The target is a Bacillus phage protein: MDKQKRIEIVNSLIKYFADHEREFFRYKDSIAHFKHDGRNLWYVDHGTNVPMRMTRSSYMNKKQEHNFTGGGTMWGLIRDFTDFIFGNDNSNGKNGYGGLYCTHWGWSEEGMEKMREYAKEIGYLKA

The starting design is a minibinder: LGVVSKLKSFDDLDEYLEELDKAYFKLADEVYEELKSKGYSKKEVAEVLGALIDFYMKIVTLIKIAFVEKMKAEAASGGSSQ

The predicted pose of the binder on its target:
Amino acid sequence: MDKQKRIEIVNSLIKYFADHEREFFRYKDSIAHFKHDGRNLWYVDHGTNVPMRMTRSSYMNKKQEHNFTGGGTMWGLIRDFTDFIFGNDNSNGKNGYGGLYCTHWGWSEEGMEKMREYAKEIGYLKA
Amino acid sequence: LGVVSKLKSFDDLDEYLEELDKAYFKLADEVYEELKSKGYSKKEVAEVLGALIDFYMKIVTLIKIAFVEKMKAEAASGGSSQ
Repeated sequence: MDKQKRIEIVNSLIKYFADHEREFFRYKDSIAHFKHDGRNLWYVDHGTNVPMRMTRSSYMNKKQEHNFTGGGTMWGLIRDFTDFIFGNDNSNGKNGYGGLYCTHWGWSEEGMEKMREYAKEIGYLKA
Repeated sequence: LGVVSKLKSFDDLDEYLEELDKAYFKLADEVYEELKSKGYSKKEVAEVLGALIDFYMKIVTLIKIAFVEKMKAEAASGGSSQ
């Protein structure tokens, strides 16, 4: 699976979050997304539209390569998306425990199952 | 916003938002445990937490926007003050 396809998968999942009445990827008409300019991967913030450069490395307690955070669980989710885009390992069903599958998102168990099924359908999670 | 005027860099903003996140998720954990202890259903708990995170993330988004607008205004005036 090439990098552009992986970006499309992640952006579809972000749109799924935004479309199901969660306001932490959307501000007015703007939805957060990833893009690649041929050299770097960027995460574009939904509210400020400021791109943040994403790298293969991450820091759990430091933000040395980025200027914005939406919180620890949000950063963890964005980091998981970034790892997927770079072709790092998919931990089937374990991706997103800190972000994709978190009770603090206010999803019911049914809502979380639907999101996980969508993630499998588009290829973010292994079937 | 008074707190935004004290933030001088993107690193300052990031540090502030991390502390705000810690406070928020501690509150969210307390709300979760209290609702559970009072016998609310999983669906009812999810509705309350959903509203809570949606409100919190609006505040975070507005703080980030205000900071970026402040930085733009300072750049246009020929430099930041200390």

All structures and binding outcomes here come from computational prediction, and none has been measured.

## Positions 15, 17 and 53

What happens when the binder takes Glu15Asn and Leu17Arg in helix 2 and Ile53Leu in helix 3? Predicted affinity decreases sharply, and no reliable complex emerges. Ile53 had rested against target Phe24 and Trp105, while the other two had little contact. No single replacement can be blamed.

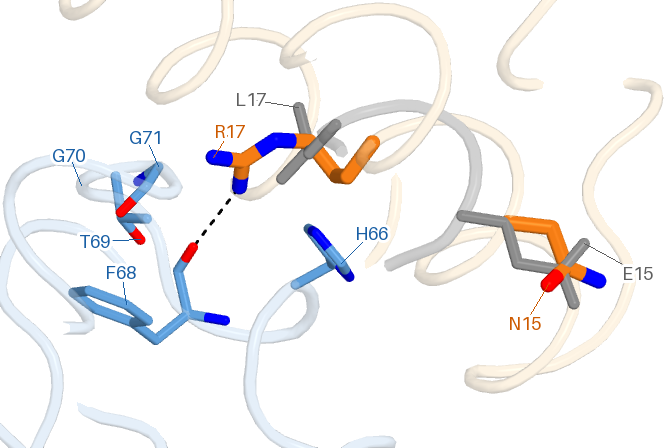
Leu17Arg and Glu15Asn are shown with target His66 and Phe68, with old side chains gray, new ones orange and target residues blue. Dashes in these pictures mark polar contacts in a single prediction; the text counts only contacts that most of the models share.

## Positions 17, 62 and 68

How do Leu17Ala, Leu62Ala and Val68Ile fare together? The calculation strongly disfavors them and cannot place the binder with confidence. In helix 3, Leu62 had touched target Tyr27, and Val68 target Thr48 and Val50. Lost hydrophobic surface or crowding could be responsible.

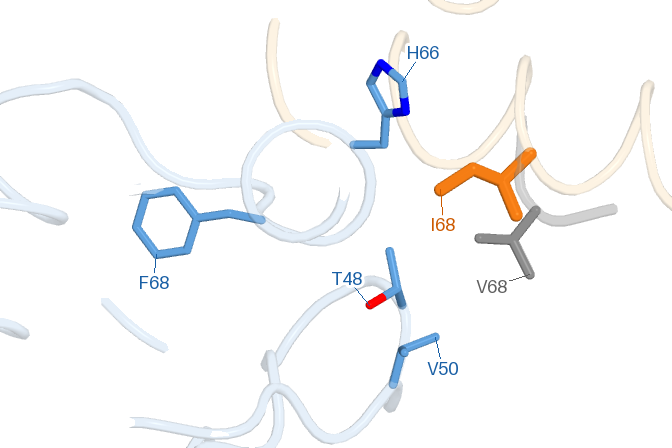
Val68Ile is shown with target Thr48 and Val50.

## Position 18

Does reversing a charge with Glu18Lys matter? Predicted affinity is about unchanged. Glu18 only grazed target Lys63, and lysine finds no lasting partner, so there was probably little to lose.

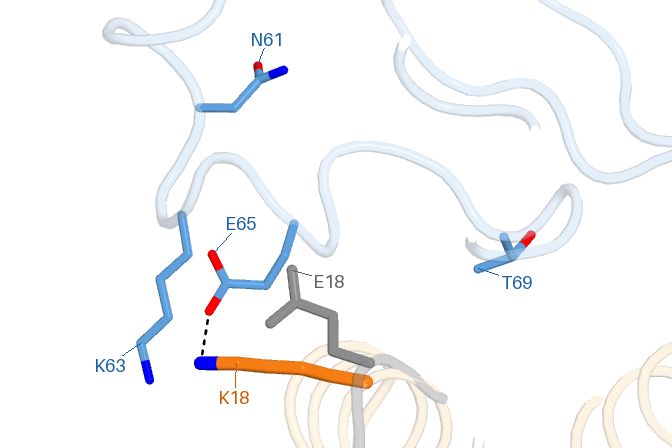
Glu18Lys is shown with target Lys63 and Glu65.

## Positions 14, 53 and 57

What about Asp14Glu, Ile53Val and Met57Ala? The calculation has no real preference. The binder shifts, and position 14 loses its contacts, including a salt bridge to target Lys63. The smaller Val53 and Ala57 still reach target Phe24, which may cushion the change.

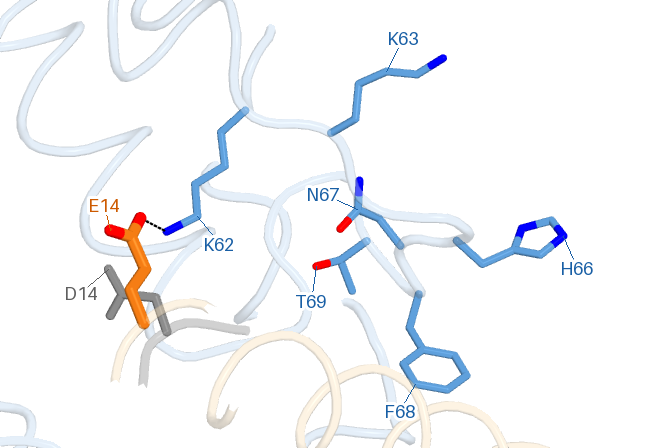
Asp14Glu is shown with target Lys63, Asn67 and Phe68.

## Position 21

What does a longer acid, Asp21Glu, do in helix 2? Predicted affinity holds steady. Glutamate keeps the hydrogen bond to the backbone of target Gly72 and adds one to that of Thr73. Binder Asp54 and Lys58 lose contacts with target Glu23, perhaps offsetting the gain.

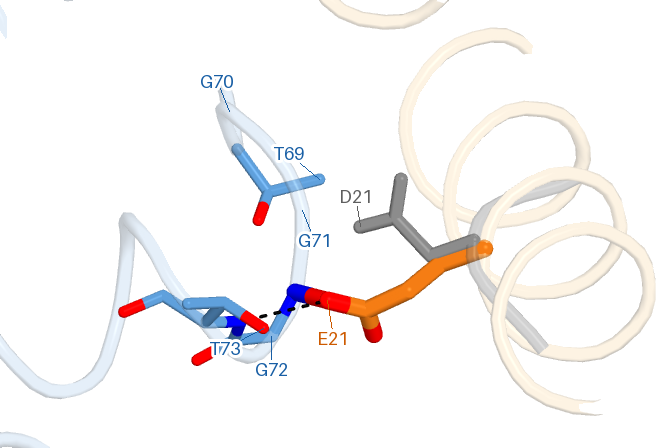
Asp21Glu is shown with target Gly71, Gly72 and Thr73.

## Position 46

How does Ala46Asn in helix 3 compare? It is favored by the calculation, and this design replaces the start as the parent sequence. Both residues lie against target Gly106. An amide may suit the loop's backbone, but no new contact explains the gain.

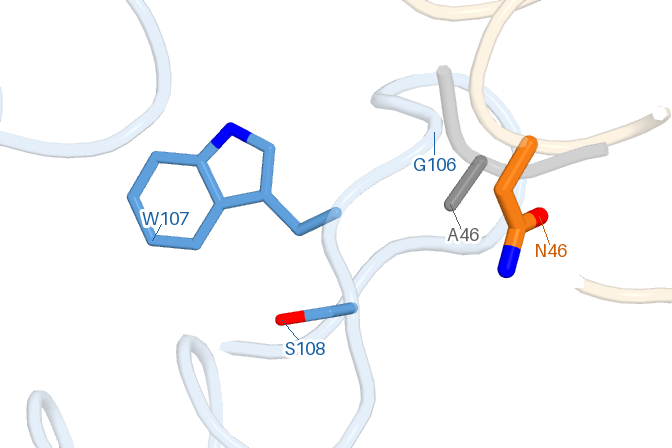
Ala46Asn is shown with target Gly106 and Trp107.

## Positions 14, 25 and 61

What follows from Asp14Asn, Phe25Met and Thr61Leu? Predicted affinity decreases. Position 14 no longer touches target Asn67, Met25 loses the ring's contacts with target Thr73 and His104, and Leu61 lacks the hydroxyl that bonded to target His46. Any of these could contribute.

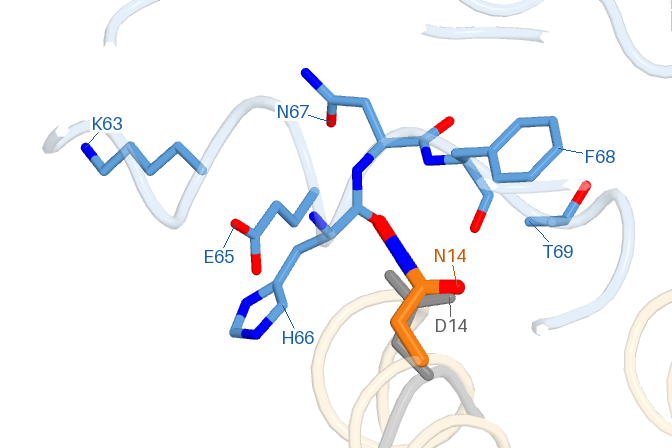
Asp14Asn is shown with target His66 and Asn67.

## A ring at position 21

What does Asp21Tyr do? Predicted affinity increases, and the replacement joins the parent sequence. Tyrosine gives up aspartate's hydrogen bond to target Gly72 but lies against His66, Gly71 and Gly72. Glycines leave backbone exposed, which plausibly suits a flat ring. The binder also shifts, bringing its Leu17 against target Asn67.

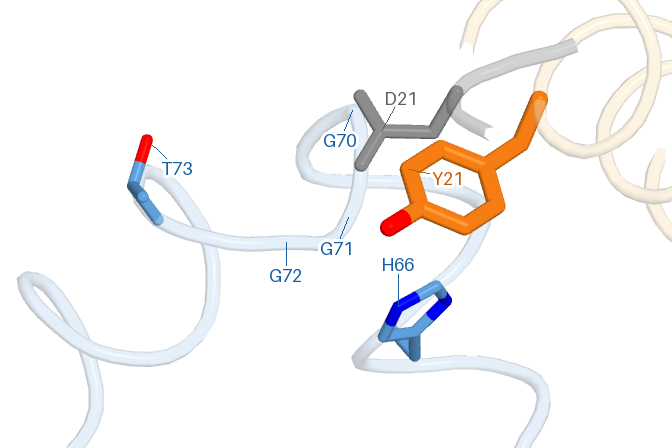
Asp21Tyr is shown with target His66, Gly71 and Gly72.

## Position 65

How is Ile65Arg in helix 3 received? The calculation strongly disfavors it. Isoleucine sat against target Tyr27, Gly47 and Thr48. Arginine adds a hydrogen bond to the Gly47 backbone but loses Thr48, suggesting that a compact hydrophobic fit matters more.

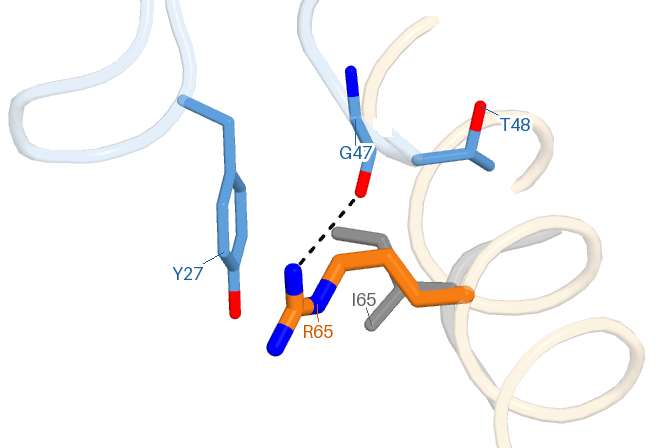
Ile65Arg is shown with target Tyr27, Gly47 and Thr48.

## Lysine at position 65

And Ile65Lys? Predicted affinity again decreases steeply, this time without a dependable binding arrangement. Like arginine, lysine is long and charged, and seems a poor substitute for isoleucine's branched hydrocarbon.

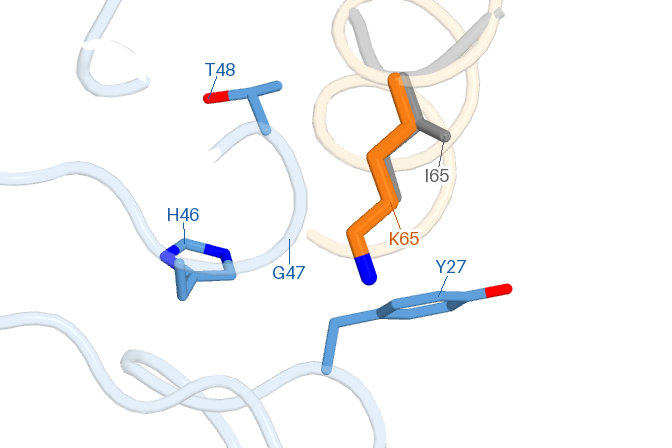
Ile65Lys, overlaid on the parent's pose, is shown with target Tyr27, Gly47 and Thr48.

## Position 64

What does the neighboring replacement Lys64Gln bring? It is heavily disfavored by the calculation, leaving the binder's placement uncertain. Lysine formed a salt bridge with target Asp45 and a hydrogen bond to the backbone of target Phe68. Glutamine is shorter and neutral, so losing the charge pair is a likely cause.

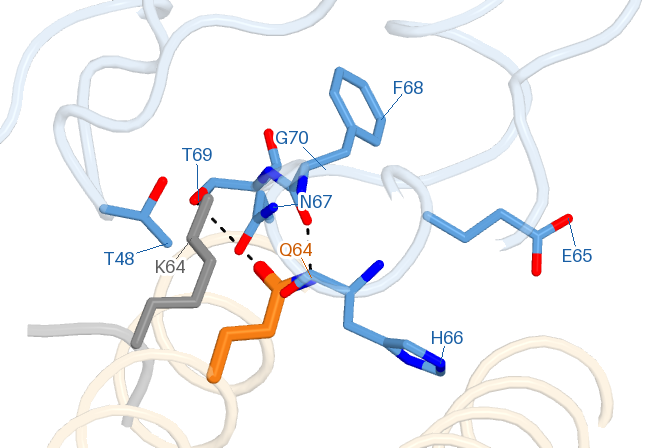
Lys64Gln is shown with target Phe68 and Thr69.

## Position 11

How does Asp11Gln in helix 2 turn out? Predicted affinity decreases. Aspartate's hydrogen bond to target Gln64 gives way to simple contact with Lys63, and binder Glu18 parts from target Asn67. The short acid may help hold this helix in place.

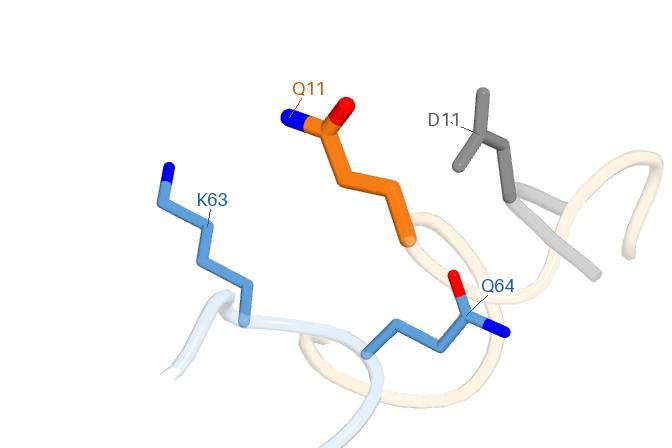
Asp11Gln is shown with target Lys63 and Gln64.

## Positions 18, 21 and 65

What comes of Glu18Asn, Tyr21Trp and Ile65Thr? The design is strongly disfavored by the calculation. The binder shifts, and position 18 loses the salt bridge it has in the parent to target Lys63. Trp21 trades target His66 for Thr73, and Thr65 merely brushes target Thr48. Losing Ile65 fits earlier results, but its share cannot be separated.

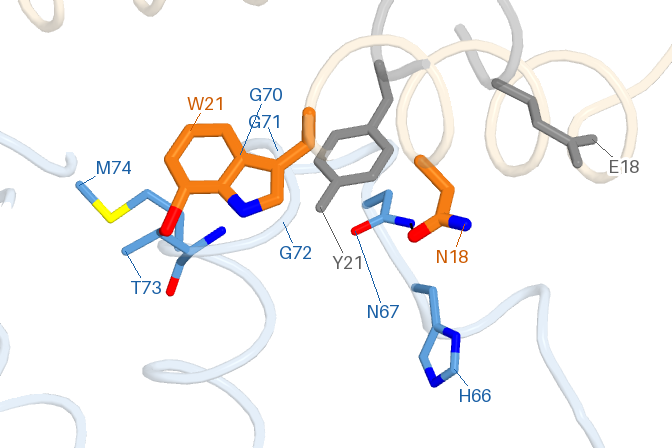
Tyr21Trp and Glu18Asn are shown with target His66, Asn67 and the loop from Gly70 to Gly72.

## Positions 14, 32 and 53

Where do Asp14Asn, Tyr32Lys and Ile53Trp lead? Predicted affinity increases, and all three enter the parent sequence. Ile53 touched only target Phe24 in the previous parent. Tryptophan reaches Phe24, Met74, His104 and Trp105 and hydrogen-bonds to the Glu23 backbone, as its broad ring and NH group allow. Asn14 keeps a hydrogen bond to target Asn67, while Lys32 in helix 2 hardly meets the target. The contacts point to Trp53, though it is not tested alone.

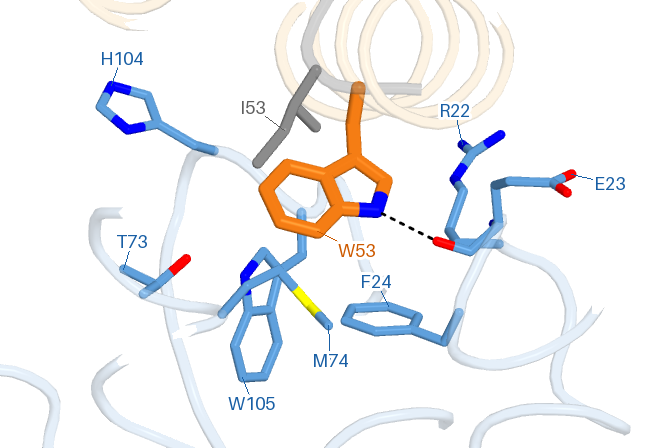
Ile53Trp is shown with target Glu23, Phe24, Met74, His104 and Trp105.

## Positions 29, 46 and 56

What is the effect of Asp29Thr, Asn46Phe and Tyr56Leu? Predicted affinity decreases greatly, with no trustworthy complex. Each original residue made a hydrogen bond in the parent: Asp29 to target His104, Asn46 to the backbone of target Trp107, and Tyr56 to that of target Gly70. Phenylalanine and leucine side chains cannot form such bonds, which may explain part of the drop.

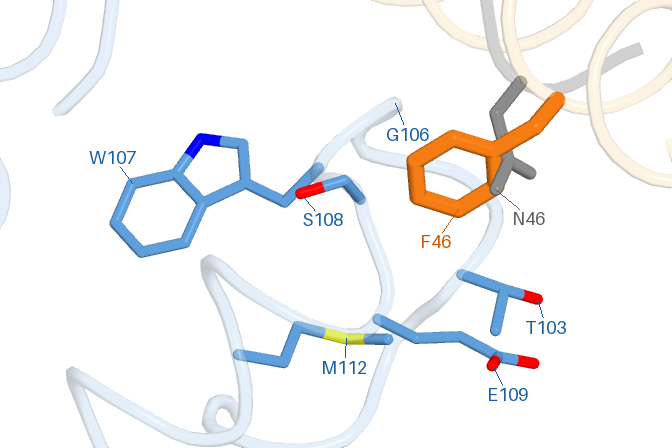
Asn46Phe is shown with target Gly106 and Trp107.

## A shorter acid at position 18

Does Glu18Asp change anything? Predicted affinity stays about level. Aspartate still touches target Asn67 but loses the salt bridge to Lys63, so that pairing appears dispensable.

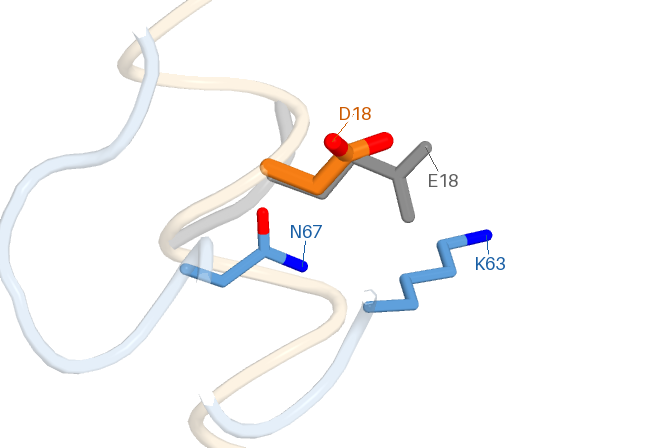
Glu18Asp is shown with target Lys63 and Asn67.

## Positions 21, 53 and 65

How does the calculation treat Tyr21Asp, Trp53Val and Ile65Lys? It strongly disfavors them and settles on no convincing arrangement. Two rings that lay against the target are gone, but Ile65Lys alone gave a similar result earlier and could suffice here.

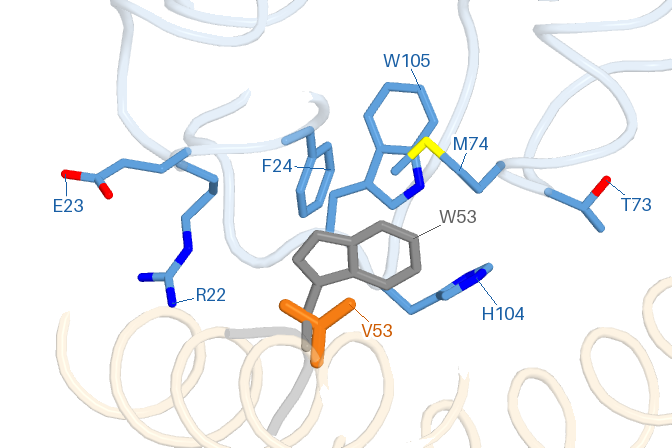
Trp53Val is shown with target Phe24, Met74, His104 and Trp105.

## Aspartate at position 21

What does Tyr21Asp do by itself? Predicted affinity decreases. Aspartate regains its hydrogen bond to target Gly72 but loses His66, and binder Leu13, Asn14 and Leu17 each lose a contact. The ring therefore seems to help seat helix 2.

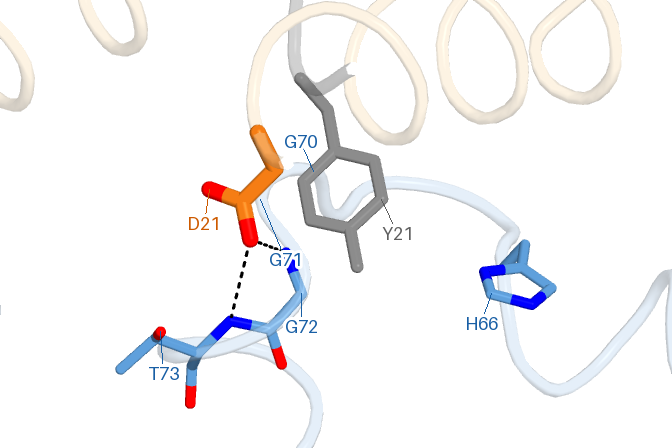
Tyr21Asp is shown with target His66, Gly71 and Gly72.

## What this target wants

The best design carries Asp14Asn, Asp21Tyr, Tyr32Lys, Ala46Asn and Ile53Trp. Its modelled interface is confident, and its predicted affinity is far above that of the start.

Its sequence is: LGVVSKLKSFDDLNEYLEELYKAYFKLADEVKEELKSKGYSKKEVNEVLGALWDFYMKIVTLIKIAFVEKMKAEAASGGSSQ

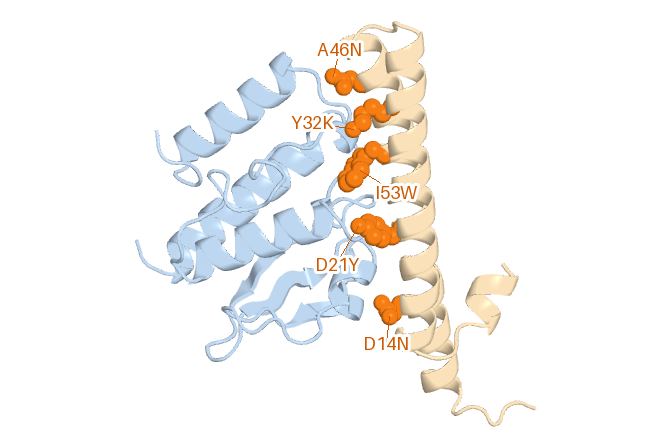
The final complex is shown with the target pale blue, the binder pale orange and the side chains that differ from the start as orange spheres.

Single replacements give the firmest lessons. The predictions favor tyrosine over an acid at binder position 21, against target Gly71 and Gly72, and asparagine over alanine at 46, beside target Gly106. They also favor keeping hydrophobic Ile65 against target Tyr27 and Thr48, positively charged Lys64 opposite target Asp45, and Asp11 in helix 2.

With less certainty, because these positions change only in combination, they favor a large aromatic at 53 against target Phe24 and Trp105, hydrogen-bonding side chains at 29, 56 and 61, and hydrophobic ones at 25, 62 and 68. Position 18 tolerates the single replacements tried.

The predictions argue against long, positively charged side chains at 65, removing the charge at 64, and giving up the ring at 21. An added hydrogen bond is not enough to raise predicted affinity when close packing is lost with it.